How can a binder grip a surface where acidic side chains, which need water or polar partners, lie beside aromatic rings that favor burial? This is the problem facing a nanobody against a DUF2695 domain-containing protein from Pseudomonadota. None of these binders has been made or assayed, so all structures and outcomes are predictions.

Target: MKTALGSRVAFMKTEDRNRKNAWKAQQRQEAQSAFPLSNVLLESLFQSVETRVENEGCDHTYRFTSGWLSDHQLASTPVLDWLAEHGGFCDCEVVANARDHWEQNK

Starting nanobody, the initial running best: QVQLQESGGGLVQPGGSLRLSCSASGSTFGIRGYGWYRQALGKQRELVANISSKGNANYIDSVKGRFTISRDNAKNMVYLQMNSLKPEDTAVYFCNAFVRSPSNPDYFDMYWGQGTQVTVSS

A model of the two together, with the target as the first chain:
Amino acid sequence: MKTALGSRVAFMKTEDRNRKNAWKAQQRQEAQSAFPLSNVLLESLFQSVETRVENEGCDHTYRFTSGWLSDHQLASTPVLDWLAEHGGFCDCEVVANARDHWEQNK
Amino acid sequence: QVQLQESGGGLVQPGGSLRLSCSASGSTFGIRGYGWYRQALGKQRELVANISSKGNANYIDSVKGRFTISRDNAKNMVYLQMNSLKPEDTAVYFCNAFVRSPSNPDYFDMYWGQGTQVTVSS
């Protein structure tokens, strides 16, 4: 059993952990609210682009990303703007950077 | 049209530091982001870091914690601070800039500098 001082120190550490957890949850929720597509569609996009980059290489354009968007009849501008904000300015950067942002916040 | 000029490369011992700079000129108001790529002898050019117009920075795993990309929008400059350099960081480093293509919104037009050599050798 902890003393009154030890209980107060344990309480303060718990409150700090709770504030950190709440801040993390808020950051994730804010990131999720900015996702331009559902998680199902984003997973499909990232998997498709990764496969094409692995098999055919990246020419430092959005050729595979834009192809996927066209195939799904989705508007390109909101998705490409979001990808670029999170470091995806071409197909290999979409896989290397924007996917990581999504994985951390989905 | 955007022109890019890198500087700050050189020879450094392992564990050392270098700061690369890239100056952008021309039609710079349309730049949406900058990046640093590197190409070692006999290898493909690879992404190192990029930074968005809002300042969100991204790094490949091998440089995280050692390299820092930053930008000064007022001066049209981008920087790469490279700390704890290793021999495997030896490469020509290229700055690039991204401008959304006016003719095809599905693409960024990419502009490249000439490159600056970084050599990390004991």

Numbering is sequential along each chain, not by an antibody scheme. Replacements are always in the binder.

## Variant 1

Problem: What does Val99→Ile do in CDR3?

Solution: Predicted binding is about the same. Neither side chain steadily touches the target, so the extra carbon apparently adds nothing. Val99 stays.

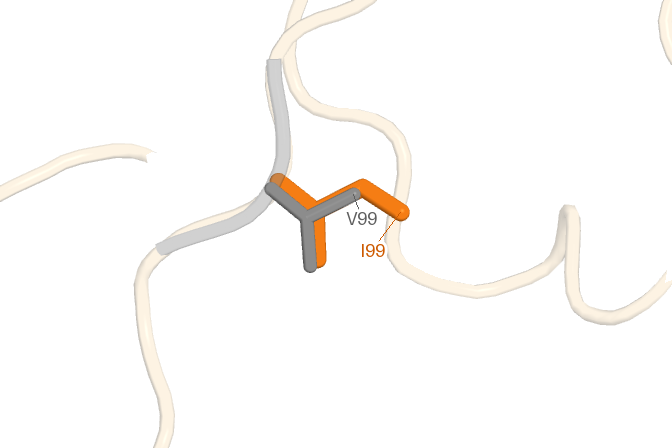
Val99→Ile, old side chain gray and new orange; target residues, blue elsewhere, are too distant to draw. These views use one predicted model apiece and draw its polar contacts as dashes; some don't hold up in repeat predictions, and the text doesn't count them.

## Variant 2

Problem: How does Asp106→Asn + Tyr107→Val + Phe108→Tyr fare in CDR3?

Solution: It is predicted to bind far more tightly and becomes the running best. Asn106 hydrogen-bonds to target Thr77 instead of Ser76, while Val107 gives up packing against target Thr61 and Tyr62. Tyr108 keeps target Tyr62, trades Ala84 and Phe89 for Leu80, and hydrogen-bonds to Asp81. Removing a negative charge near an acidic surface may help, but no replacement is isolated.

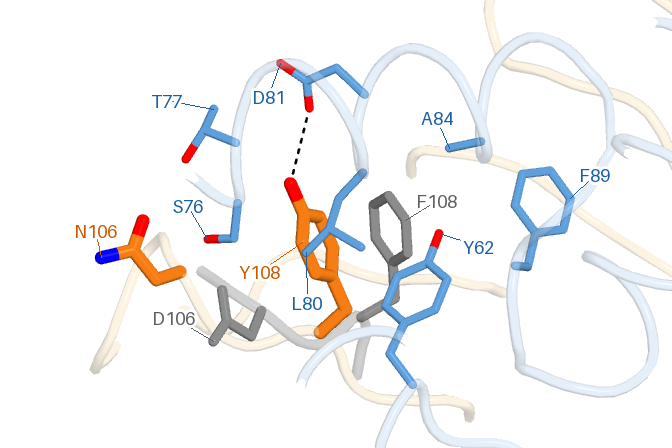
Phe108→Tyr + Asp106→Asn with target Tyr62, Ser76, Thr77, Leu80, Asp81 and Phe89.

## Variant 3

Problem: What follows from Tyr108→Leu?

Solution: The replacement is predicted to stabilize the complex and is carried forward. Leucine loses the hydrogen bond to target Asp81 but nestles against target Tyr62 and Phe89, while binder Arg32 also reaches Phe89. Nonpolar fit between the rings seems to matter more than the hydroxyl.

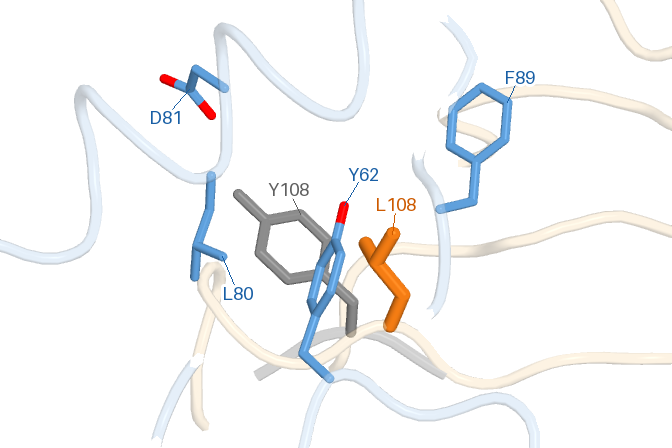
Tyr108→Leu with target Tyr62, Leu80, Asp81 and Phe89.

## Variant 4

Problem: What does Lys54→Ser do in CDR2?

Solution: The variant is predicted to bind much more weakly, so Lys54 stays. Lysine lies against target Glu85, whereas serine hydrogen-bonds to it. That bond probably cannot make up for a long, positive side chain beside the acid.

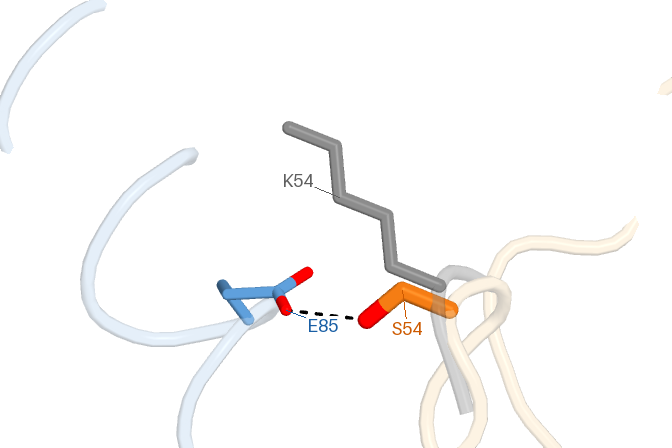
Lys54→Ser with target Glu85.

## Variant 5

Problem: How does Arg32→Lys + Phe98→Leu + Asn106→Phe fare, across CDR1 and CDR3?

Solution: By the model it is far less likely to bind, and it is dropped. Lys32 loses arginine's packing on target Phe89 and only grazes Asp81. Leu98 keeps target Phe89 but leaves Cys90 and Glu93. Phe106 trades the hydrogen bond to target Thr77 for one from its backbone to Ser76. Any of these could contribute.

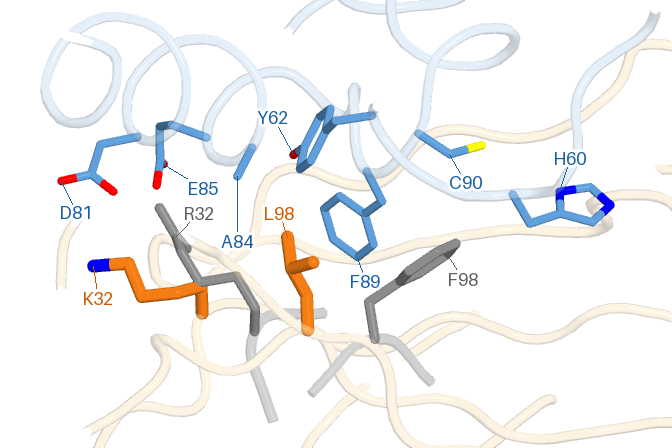
Phe98→Leu + Arg32→Lys with target His60, Tyr62, Asp81, Phe89 and Cys90.

## Variant 6

Problem: What follows from Gly33→Trp + Ser53→Thr + Asn106→Trp, spanning all three CDRs?

Solution: Binding becomes much less likely by the model, and the running best stands. Previously, Gly33 and Ser53 brush target Phe89 and Glu85 respectively, and Asn106 bonds to target Thr77. The tryptophans may crowd the interface, but the variant has no reliable placement to show this.

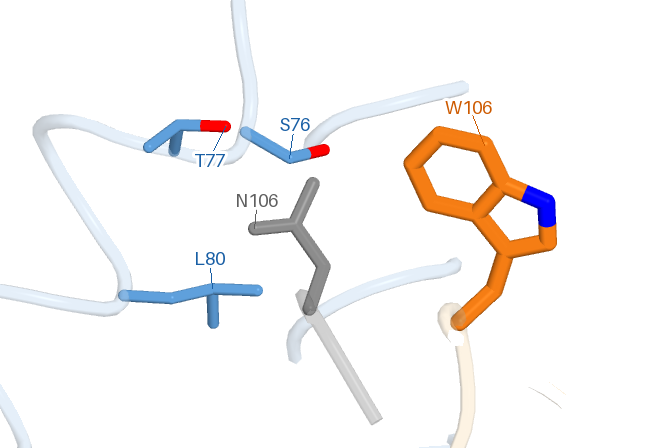
Asn106→Trp, overlaid on the earlier pose, with target Ser76, Thr77 and Leu80.

## Variant 7

Problem: What does Gly33→Leu + Lys54→Glu + Asn56→Asp do in CDR1 and CDR2?

Solution: The set is predicted to destabilize the complex greatly and is discarded. No trustworthy pose emerges. Lys54 and Asn56 both contact target Glu85 in the running best, so acids here plausibly repel it. Leu33 may also crowd target Phe89.

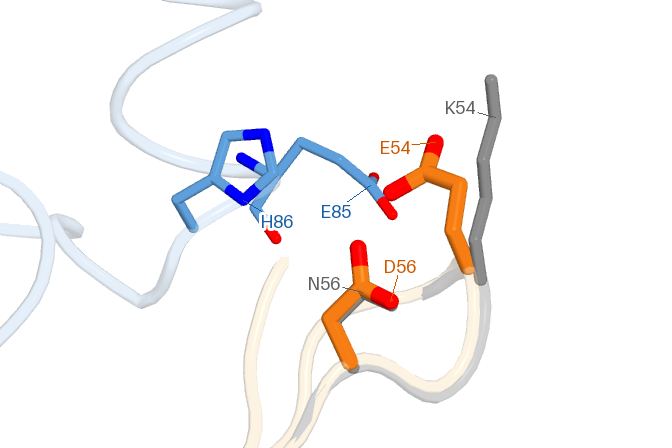
Asn56→Asp + Lys54→Glu, overlaid on the earlier pose, with target Glu85 and His86.

## Variant 8

Problem: How does Arg32→Gly fare in CDR1?

Solution: Much weaker binding is predicted, and Arg32 remains. Arginine rests on target Phe89, which glycine scarcely reaches. Lost packing, lost positive charge or a looser loop could each be responsible.

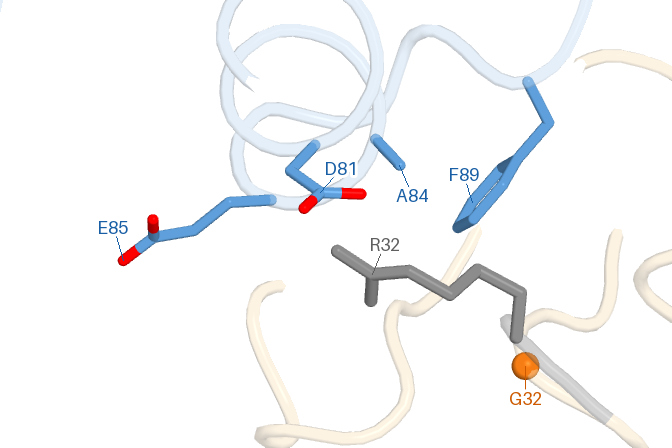
Arg32→Gly with target Asp81, Ala84, Glu85 and Phe89.

## Variant 9

Problem: What follows from Ala57→Gly in CDR2?

Solution: The complex's predicted stability is essentially unchanged, and Ala57 stays. Neither residue makes lasting contact with the target, so the methyl group appears dispensable.

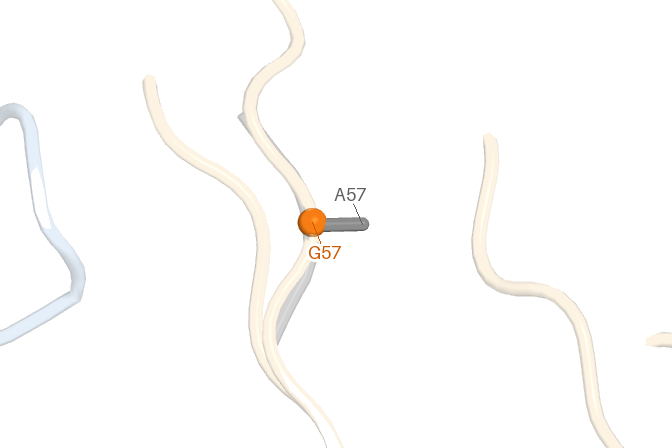
Ala57→Gly, with no target residue near enough to draw.

## Variant 10

Problem: What does Phe98→Leu + Pro102→Asp + Met110→Leu do in CDR3?

Solution: This variant is predicted to bind more tightly and becomes the running best. Leu98 retains only target Phe89, Leu110 adds Phe89 to methionine's contact with target His60, and position 102 stays off the interface. Binder Tyr37 and Leu47 gain packing on target Glu93, though Arg32 loses its packing on Phe89. The leucines may fit well together, but credit cannot be divided. Leu98 alone evidently need not cause the loss in variant 5.

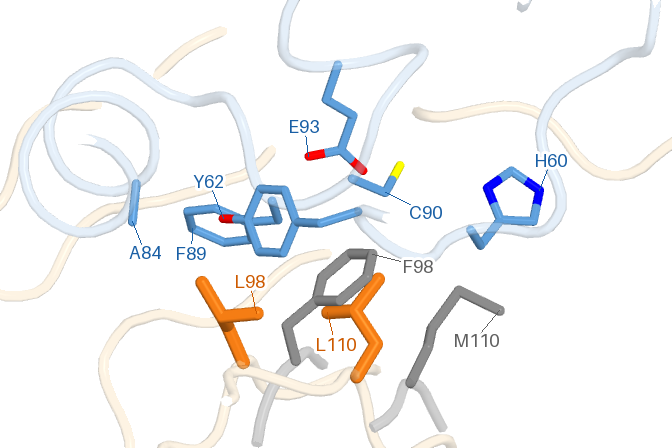
Phe98→Leu + Met110→Leu with target His60, Tyr62, Phe89, Cys90 and Glu93.

## Variant 11

Problem: How does Gly35→Phe + Pro105→Tyr + Asn106→Tyr fare?

Solution: By the model it is much less likely to bind, and it is set aside. Rings replace a glycine skimming target Phe89, a proline skimming target Thr77, and the asparagine bonded to that threonine. Crowding is plausible, but the new pose is too uncertain to tell.

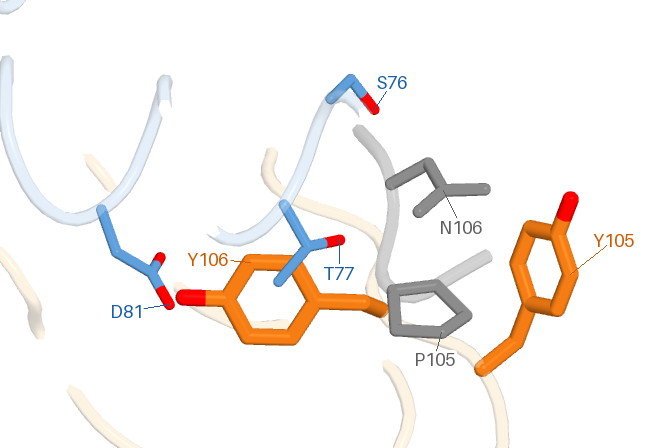
Asn106→Tyr + Pro105→Tyr, overlaid on the earlier pose, with target Ser76, Thr77 and Asp81.

## Variant 12

Problem: What follows from Ile51→Asn + Asn56→Gly + Asn106→Arg in CDR2 and CDR3?

Solution: A large destabilization is predicted, leaving the running best in place. The model finds no dependable pose. The variant removes asparagines that bond to target Glu85 and Thr77. Ile51 hardly meets target Phe89, but making it polar could unsettle the nanobody itself.

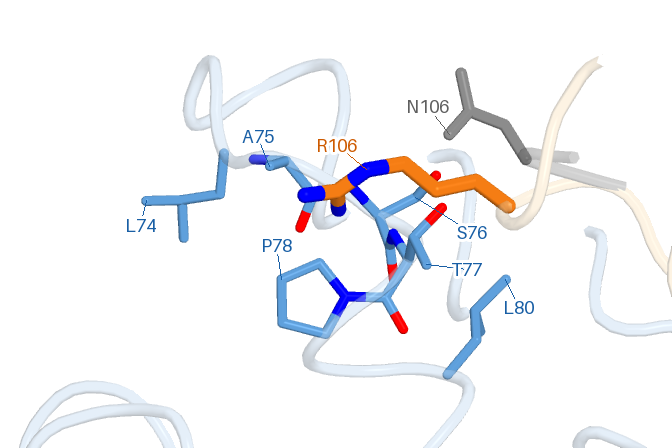
Asn106→Arg, overlaid on the earlier pose, with target Ser76, Thr77 and Leu80.

## Variant 13

Problem: What does Leu110→Ile do in CDR3?

Solution: The isomer is predicted to bind far more weakly, so Leu110 stays. Leucine packs against target His60 and Phe89, while isoleucine only brushes them and Thr61. Binder Tyr37 and Trp112 also lose their packing on that histidine. Branching nearer the backbone seems to spoil the fit of the whole cluster.

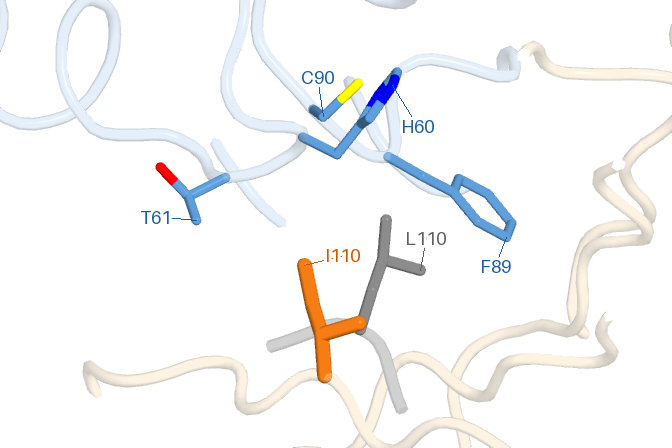
Leu110→Ile with target His60, Thr61, Phe89 and Cys90.

## Variant 14

Problem: How does Ser52→Val + Lys54→Arg + Leu98→Met fare in CDR2 and CDR3?

Solution: Binding is far less likely by the model, and nothing is kept. Valine cannot supply serine's hydrogen bond to target Glu85. Arginine preserves the charge that lay beside it, and methionine is nonpolar like the leucine on target Phe89. The missing hydroxyl is a suspect, unconfirmed without a credible pose.

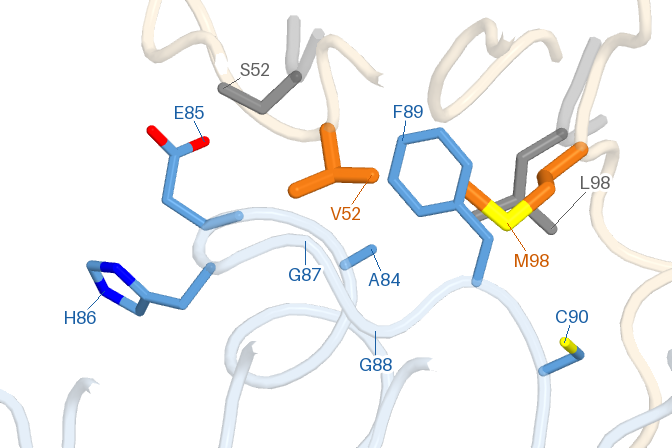
Ser52→Val + Leu98→Met, overlaid on the earlier pose, with target Glu85, Phe89 and Cys90.

## Variant 15

Problem: What follows from Gly33→Ser + Asn56→Ser + Arg100→Leu, across the three CDRs?

Solution: The variant is predicted to bind much more weakly and is dropped. Its placement is unresolved. Leucine cannot form Arg100's salt bridge with target Asp81, Ser56 may be too short to reach target Glu85, and Ser33 adds bulk near target Phe89.

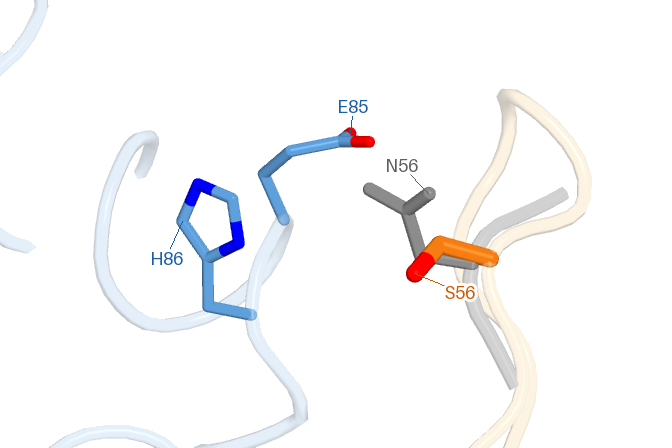
Asn56→Ser, overlaid on the earlier pose, with target Glu85 and His86.

## Variant 16

Problem: What does Asn50→Val + Leu98→Trp + Leu110→Phe do in CDR2 and CDR3?

Solution: It is predicted to destabilize the complex severely, and the running best stands. Valine cannot reproduce Asn50's hydrogen bonds to target Glu93 and the Gly87 backbone. Larger rings may also overfill the leucines' space beside target Phe89. With no convincing pose, both remain conjecture.

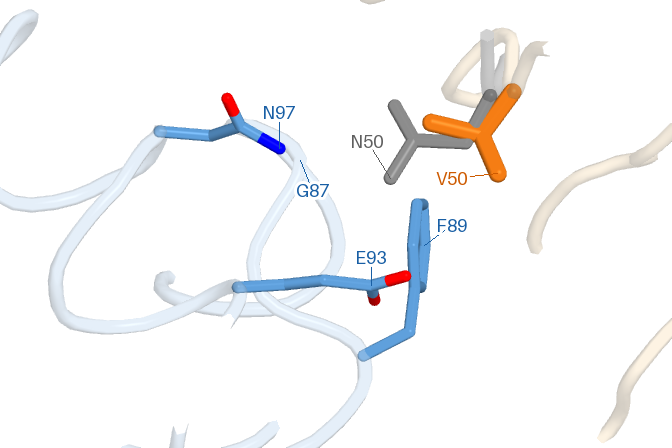
Asn50→Val with target Gly87, Phe89, Glu93 and Asn97.

## What the target favors

The overall best is variant 10, predicted to bind far more tightly than the start. It carries Phe98→Leu + Pro102→Asp + Asp106→Asn + Tyr107→Val + Phe108→Leu + Met110→Leu.

Final nanobody: QVQLQESGGGLVQPGGSLRLSCSASGSTFGIRGYGWYRQALGKQRELVANISSKGNANYIDSVKGRFTISRDNAKNMVYLQMNSLKPEDTAVYFCNALVRSDSNPNVLDLYWGQGTQVTVSS

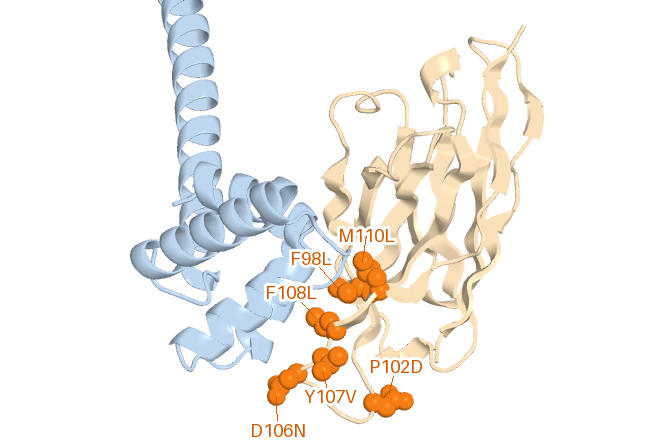
The final complex, target pale blue and binder pale orange, with changed side chains as orange spheres.

The predictions favor well-fitted nonpolar side chains against the target's His60, Tyr62, Leu80 and Phe89. Binder leucines at 98, 108 and 110 supply them, with the clearest evidence at 108 and 110. Framework Tyr37 and Trp112 add packing on the histidine.

The target's acids favor polar or positive partners: binder Ser52, Lys54 and Asn56 for Glu85, Arg100 for Asp81, and Tyr37 and Asn50 for Glu93. Binder Asn106 offers an amide to target Thr77. Arg32 is worth keeping, although the final contacts do not explain why.

The predictions argue against isoleucine at binder position 110, serine at 54 and glycine at 32. More tentatively, since these changes come only in combinations, they disfavor acids facing target Glu85, larger residues at binder Gly33, Gly35 or Asn106, and removing the polar partners of the target's acids.